# Side-chain swaps in a minibinder against a type VI secretion protein

The target is a type VI secretion protein from Pseudomonadota.

Target sequence: MLCGSLHAANQRVETMGRKSVSLALSLSLSALTLSGLWLSSARADTGTQYSAQDKLRNWALSHCLAKAYGTETAAGRDASITASIALEHSKASAESMQKLDAMVDKYLRRSYSGPVQGQFKTKKCLDLYTSAELKTLSKNIVARDR

Starting binder sequence: MSMERRKKILKKRIKLAFLTGDESFLIGLSSKLQEIIKEGLERLKPIKKEGDEEAAKKLLAEYIEKAEKELEKE

Co-folded model of the target and the binder:
Amino acid sequence: MLCGSLHAANQRVETMGRKSVSLALSLSLSALTLSGLWLSSARADTGTQYSAQDKLRNWALSHCLAKAYGTETAAGRDASITASIALEHSKASAESMQKLDAMVDKYLRRSYSGPVQGQFKTKKCLDLYTSAELKTLSKNIVARDR
Amino acid sequence: MSMERRKKILKKRIKLAFLTGDESFLIGLSSKLQEIIKEGLERLKPIKKEGDEEAAKKLLAEYIEKAEKELEKE
Repeated sequence: MLCGSLHAANQRVETMGRKSVSLALSLSLSALTLSGLWLSSARADTGTQYSAQDKLRNWALSHCLAKAYGTETAAGRDASITASIALEHSKASAESMQKLDAMVDKYLRRSYSGPVQGQFKTKKCLDLYTSAELKTLSKNIVARDR
Repeated sequence: MSMERRKKILKKRIKLAFLTGDESFLIGLSSKLQEIIKEGLERLKPIKKEGDEEAAKKLLAEYIEKAEKELEKE
């Protein structure tokens, strides 16, 4: 009867379980360890995930935040490092990047108001990042400076 | 990264700093490179005020050369 065989297998597993489970766990851990190491190494390099257009948008966001907070603050300095890396990896010309900088300045000059008092620095940069005009400018720069 | 590529990136940063007057484009460069280019930005101020575009272009070329020579030492 299958119940008797299942009980015998369960008892065998329990009796030999400490030794048999150790062998099975050792094989599983070896496989998982190798898979985990390979996956971790493969996933560590995510710098190529962004499209050329999105790299420019990421630069614009990072540059906006750096200007808004100021590089004397920890947040502004951190944002400026990201902007510097994106600049180094971009094929965009200095003249194209100047246009992006002008758009950053335009969004930072906007007036925001509401029931919560604040400077809205992050909101201004998010509105830049999600704007159709930044998406269009970035697309045109990629096509021109390709 | 090759020296040719490093010089191309450096030139782009100097052009951006000169076009905007913004030192934030120099972040990531060595302290010595930033010092050299900031000197150029100070010299650029009266030239831009007068609208002398030929002098500005000449100054840009001078500081690109100075910065590239410094980069070669690094």

Nothing here has been measured in an assay: all structures and all effects on binding are computed predictions.

## Helix 1 and the target surface from S84 to D101

The first design carries R13N in helix 1 of the binder. With this swap applied, binding to the target is predicted to be reduced. In the starting design, R13 hydrogen-bonds to both the side chain and the backbone of target S84, lies against L87 and forms a salt bridge with E88. Asparagine is shorter and uncharged, and it only grazes S84 and L87.

The binder also shifts on the target. Its M1 meets target I85 and its R5 pairs with E88, while its K12 loses contact with A92 and A94, and its K15 leaves A94. The new contacts apparently cannot replace what the reach and charge of R13 provide. The starting design remains the template, the best design so far and the one on which the next swap is made.

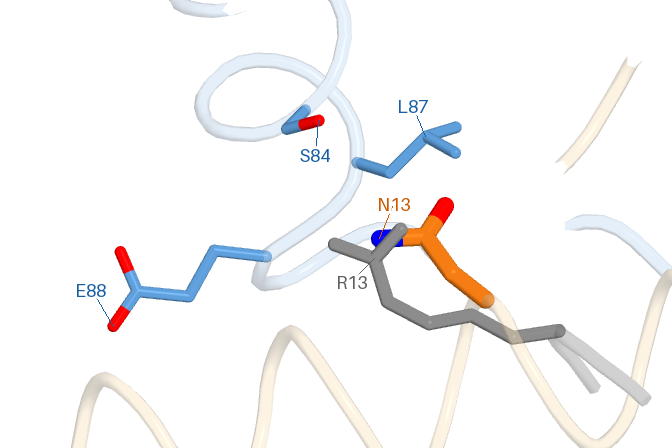
R13N beside target S84, L87 and E88, with the old side chain in gray, the new one in orange and the target's residues in blue. Here and below, any dashes link polar atoms that lie close in one sampled model; the description keeps to bonds found in a majority of the models.

Following K12W, one residue earlier in the helix, the binder is expected to bind far more weakly. The template's K12 rests its hydrocarbon stem on target L87 and A94 and donates hydrogen bonds to the backbone of the loop residues S90 and A92. With tryptophan, no reliable bound arrangement emerges, so there are no new contacts to read. A rigid double ring is probably a poor substitute for a slim chain that brings an amino group to the loop's carbonyls. K12 stays.

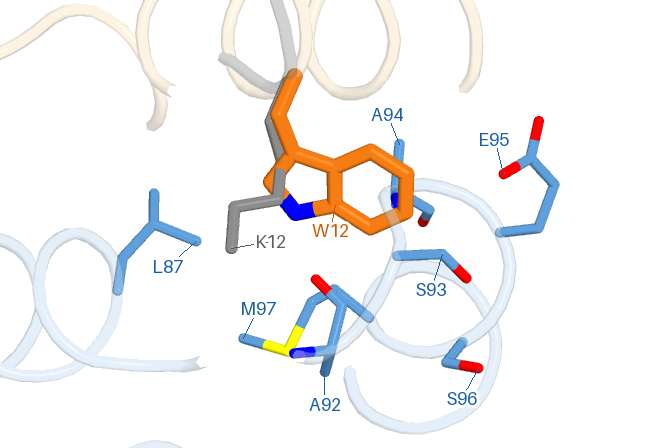
K12W laid onto the template's pose, with target L87, A92, A94 and M97 among the residues drawn.

With K15F, the modelled binder appears to hold the target much less tightly. Binder K15 has only a modest role in the template, leaning on target A94, yet the phenylalanine design cannot be placed on the target with any certainty. The old contact does not explain so large an effect. One possibility is that a positive, flexible side chain matters here because the acidic target residue E95 is nearby. The swap is dropped.

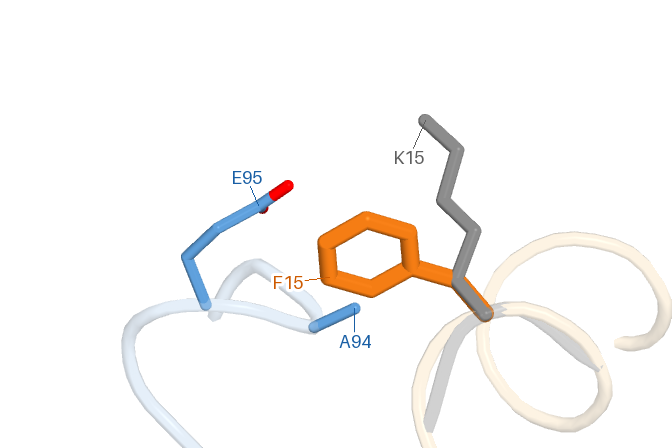
K15F superimposed on the template's pose, near target A94 and E95.

Predicted binding with I9G worsens. Binder I9 sits against target E88, and glycine, having no side chain, keeps no lasting contact with the target. A salt bridge appears between binder K15 and target E95, but it does not make up the difference. The lost packing is a likely cause, and glycine may also loosen the helix. The template keeps I9.

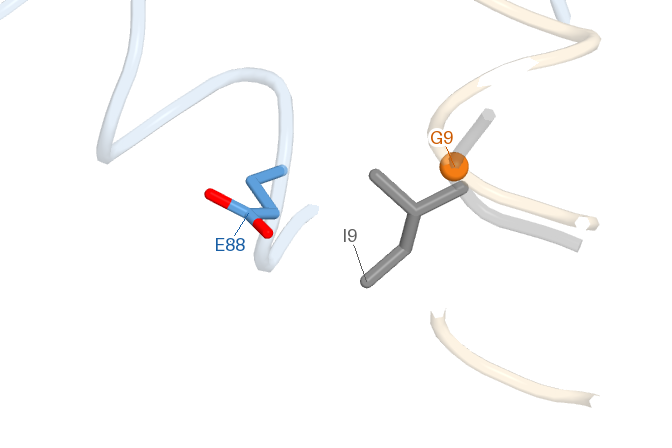
I9G beside target E88.

With L19I applied, farther along helix 1, the computed affinity is reduced. The template's L19 lies across target A94 and Q98, whereas isoleucine touches only Q98. The two side chains are isomers, but isoleucine branches closer to the backbone and so places its bulk differently. Giving up A94 and gaining nothing in exchange plausibly accounts for the decline, and the swap is set aside.

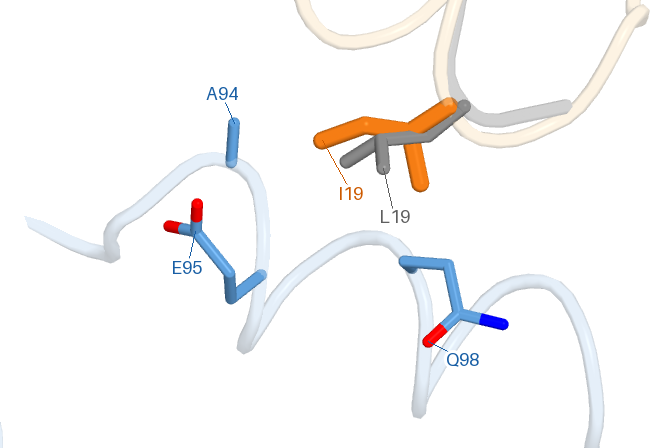
L19I with target A94, E95 and Q98.

Following T20S, the binder is predicted to bind the target more weakly. Binder T20 only brushes target Q98 and D101. Serine keeps the hydroxyl but lacks the methyl group, and it retains just the faint contact with D101. So small a change at the interface does not clearly explain the outcome. T20 is retained.

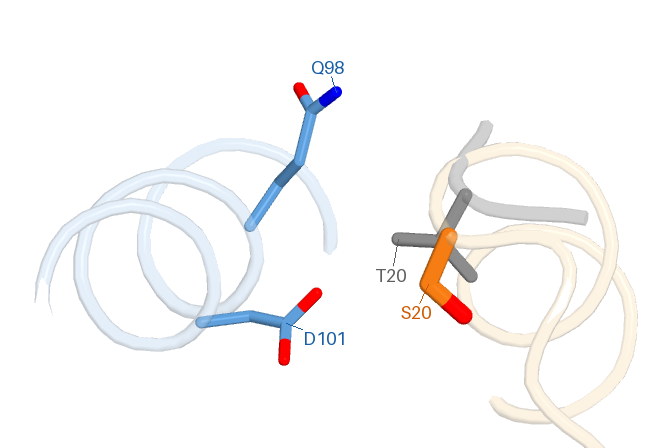
T20S near target Q98 and D101.

With L16G, the binder appears in the model to bind far less tightly. The template's L16 nestles among target L87, A94, M97 and Q98, a largely nonpolar patch that suits leucine well. Once the side chain is gone, the prediction no longer settles on a trustworthy complex. This suggests that L16 is a hydrophobic anchor, although the flexibility of glycine within a helix may add to the damage. The template is unchanged.

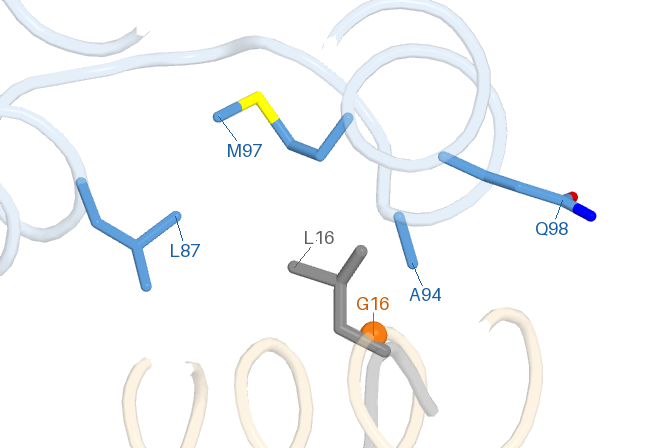
L16G with target L87, A94, M97 and Q98.

## Around target E88, and binder helix 3

Predicted binding with I9R holds at about the template's level. Like isoleucine, the arginine lies against target E88, and it adds a salt bridge to that residue. Opposite charges suit each other, but a solvent-exposed pair often yields little once both partners have shed water. Binder R13 also already pairs with E88, which may limit the value of another positive charge. With no clear gain, I9 stays.

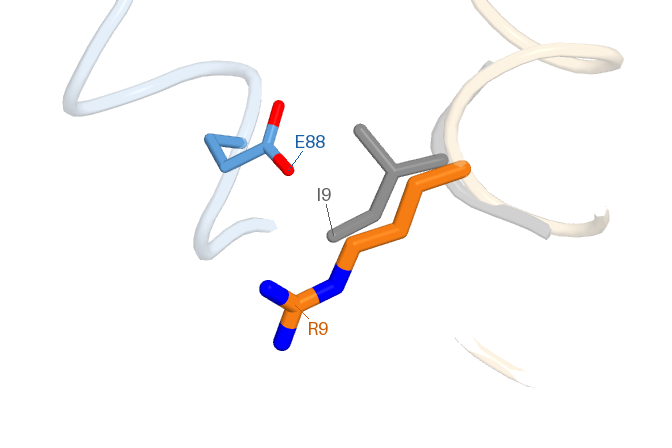
I9R next to target E88.

With K58E applied in helix 3 of the binder, binding is expected to be essentially maintained. Neither the lysine nor the glutamate makes a persistent contact with the target. The position seems to lie far enough from the interface to tolerate a charge reversal. The swap is not carried forward.

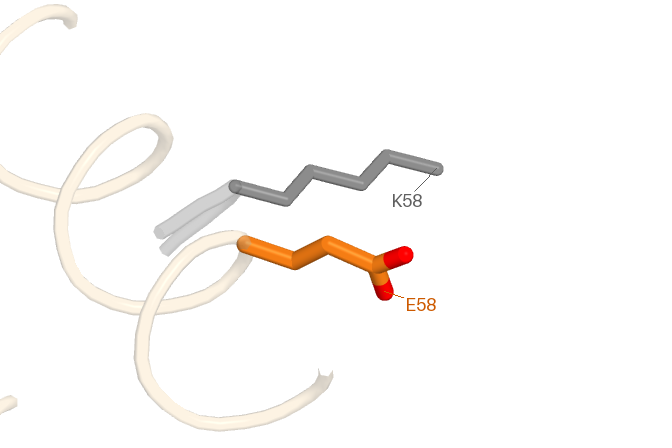
K58E, with no target residue close enough to be drawn.

## Helix 1 beside target L87 to E95

Following K12Y, the modelled binder binds more weakly. Tyrosine reproduces part of what the lysine does: it still rests on target L87 and still hydrogen-bonds to the backbone of A92. It also packs against S90 and hydrogen-bonds to it, though the lysine's contacts with A94 and the S90 backbone are gone.

The binder moves as well. Its R5 gains a salt bridge with target E88, its T20 meets Q98 and its S24 hydrogen-bonds to K67. In exchange, binder R13 loses its salt bridge with E88, K15 comes off A94 and L16 comes off L87. Taken with K12W, this suggests that an aromatic ring is hard to fit here without disturbing the neighbouring contacts. The template keeps its lysine.

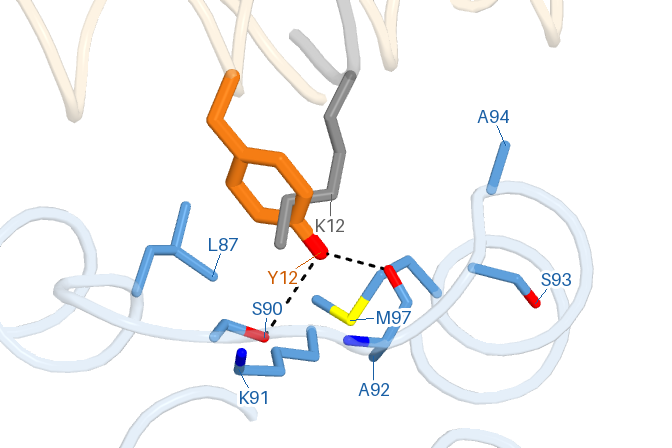
K12Y with target L87, the loop from S90 to S93, A94 and M97.

With K15R, the binder appears to bind about as tightly as before in the prediction. The lysine's packing against target A94 gives way to glancing contacts between the arginine and A94 and E95. Since that contact can fade at little cost, the property the two residues share, a positive charge on a long flexible chain, may be what counts. K15 remains in the template.

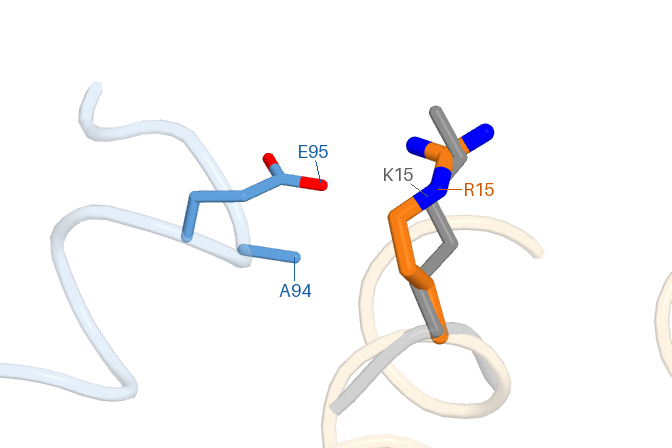
K15R near target A94 and E95.

Computed binding with I9L worsens. Leucine lies against target E88 just as isoleucine does, so the contacts do not account for the difference. Across the swaps at this position, arginine roughly matches isoleucine while glycine and leucine fall short, so hydrophobicity alone is no guide. The template again keeps I9.

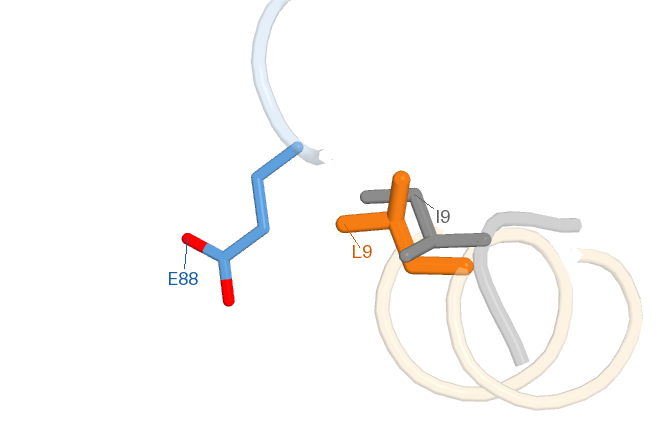
I9L against target E88.

With K15D applied, predicted binding is greatly reduced. The short aspartate hardly reaches target A94, where the lysine packs, and it brings a negative charge into the neighbourhood of target E95. Aspartate is also a poor helix former. Arginine is tolerated here while phenylalanine and aspartate are both very costly, which supports the inference that the position needs a positive charge. The swap is discarded.

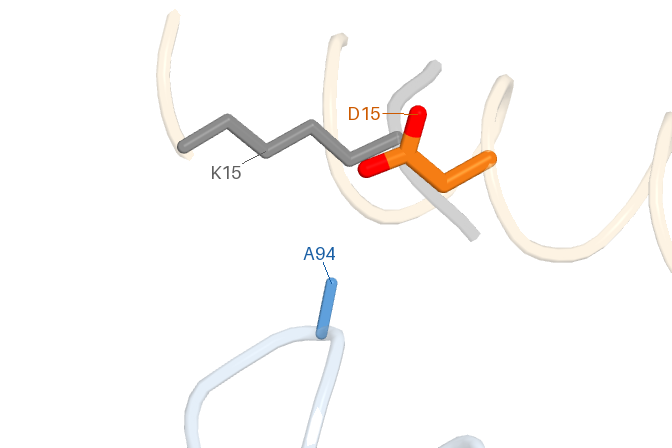
K15D beside target A94.

## The binder loop facing target W59, H63 and D101

Following F25Y, in the loop after helix 1, the binder is predicted to bind more strongly. The template's F25 sets its ring against target W59, H63 and D101. Tyrosine keeps the packing on W59 and H63, reaches L87 as well, and hydrogen-bonds to D101. The added hydroxyl probably helps because it gives the carboxylate a polar partner while the ring continues to serve the aromatic neighbours. This design becomes the template.

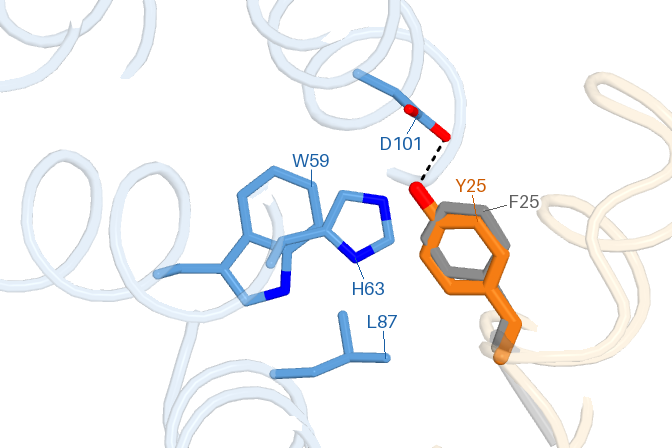
F25Y among target W59, H63, L87 and D101.

## Helix 1 facing target E88 and A94 to Q98

With R5E, made on the Y25 template, the binder appears in the model to bind about as tightly. In the starting design, binder R5 hydrogen-bonds to the backbone of target E88, but in the present template it only skims that residue. The glutamate has no stable contact with the target. Reversing the charge probably costs little because this end of the helix is so loosely engaged. R5 is kept.

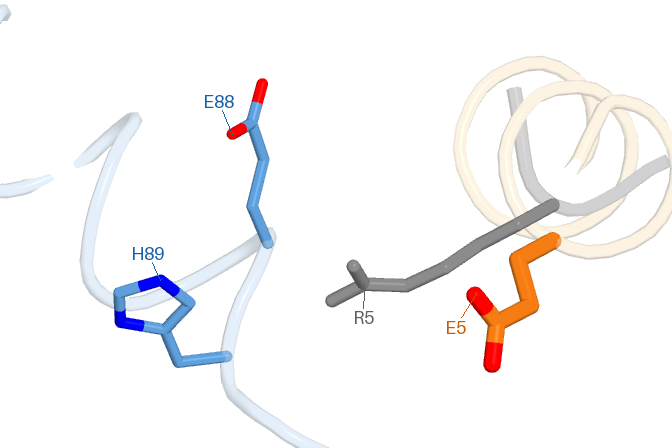
R5E near target E88 and H89.

Predicted binding with L19S improves. In the Y25 template, binder L19 packs only against target Q98, without the A94 contact it has in the starting design. Serine stays against Q98 and adds a hydrogen bond to it. A glutamine amide is a natural partner for a hydroxyl, and that bond may be what serine offers that neither leucine nor the earlier isoleucine does. The design with S19 and Y25 is the new template.

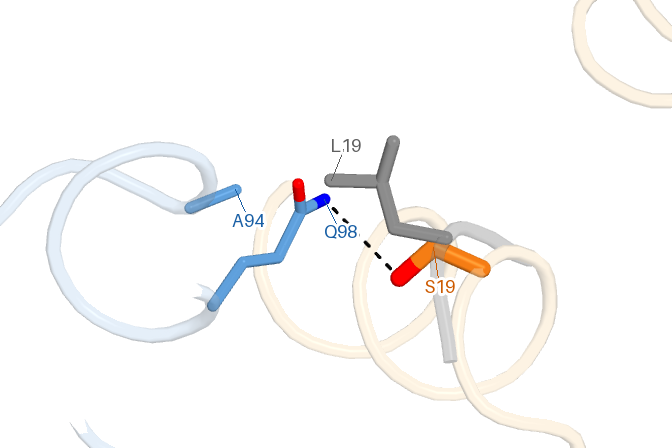
L19S with target A94 and Q98.

With S19W applied, binding is predicted to be enhanced further. The serine's hydrogen bond to target Q98 is lost, but the broad indole ring spreads over A94, E95 and Q98. The wider packing apparently outweighs the lost bond. All the variants here fit one reading: the position benefits from something beyond packing on Q98, whether a hydrogen bond or coverage of the adjoining helix surface. W19 joins Y25 in the template.

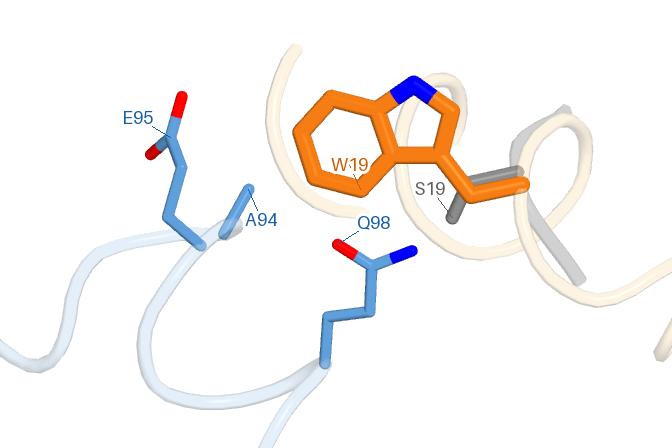
S19W with target A94, E95 and Q98.

Following L16F, the binder is expected to bind far more weakly. In this template, binder L16 packs against target A94, M97 and Q98, and with phenylalanine there is no dependable model of the complex. The ring is hydrophobic, but it is probably too large and rigid for the space. Since glycine is also very costly, the site seems to call for a side chain close to leucine in size and shape. L16 stays.

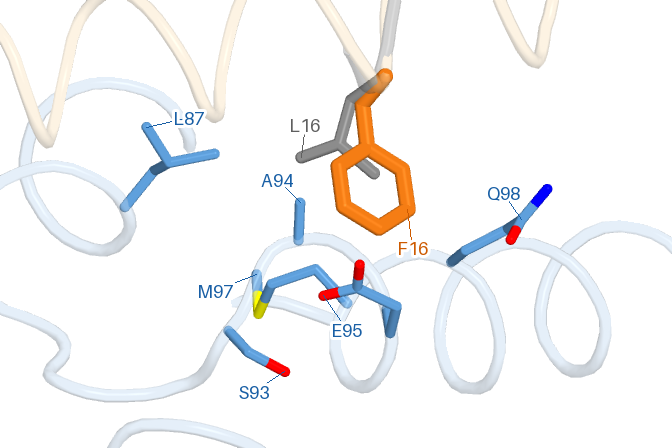
L16F overlaid on the template's pose, with target L87, A94, M97 and Q98 among the residues drawn.

## The resulting design

The best design overall carries L19W, reached by way of serine, and F25Y. It is predicted to bind far better than the starting design, and its interface is modelled with confidence. In this complex, binder Y25 packs against target W59, H63 and D101 and hydrogen-bonds to both H63 and D101.

Final binder sequence: MSMERRKKILKKRIKLAFWTGDESYLIGLSSKLQEIIKEGLERLKPIKKEGDEEAAKKLLAEYIEKAEKELEKE

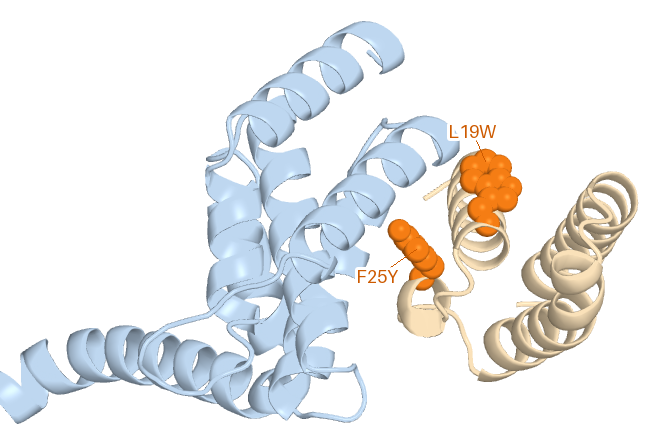
The whole final complex, with the target in pale blue, the binder in pale orange and the side chains that differ from the start as orange spheres.

## What this target wants from a binder

The predictions favor a helix that presents K12, R13 and L16 to the target surface from S84 to Q98. Position 12 does best with a slim lysine that reaches the backbone of target S90 and A92. Position 13 suits a long, positive side chain that spans S84, L87 and E88, and position 16 suits leucine against A94, M97 and Q98. Beside them, position 15 appears to need lysine or arginine, and position 9 accepts isoleucine or arginine against E88.

Aromatic residues are favored at two sites: tryptophan at binder position 19, covering target A94, E95 and Q98, and tyrosine at 25, combining ring packing on W59 and H63 with hydrogen bonds to H63 and D101. In the same loop, binder D22 forms a salt bridge with target K67 despite lying near the like-charged D101, and I27 contacts T71 and the backbone hydrogen bond partner S84, though neither position is varied here. Positions 5 and 58 tolerate a charge reversal.

The predictions argue against the aromatic rings tried at 12, 15 and 16, an acidic residue at 15, and glycine at 9 or 16. They also disfavor shortening R13 to asparagine, and they warn that swaps as conservative as I9L, L19I and T20S can weaken the modelled binding.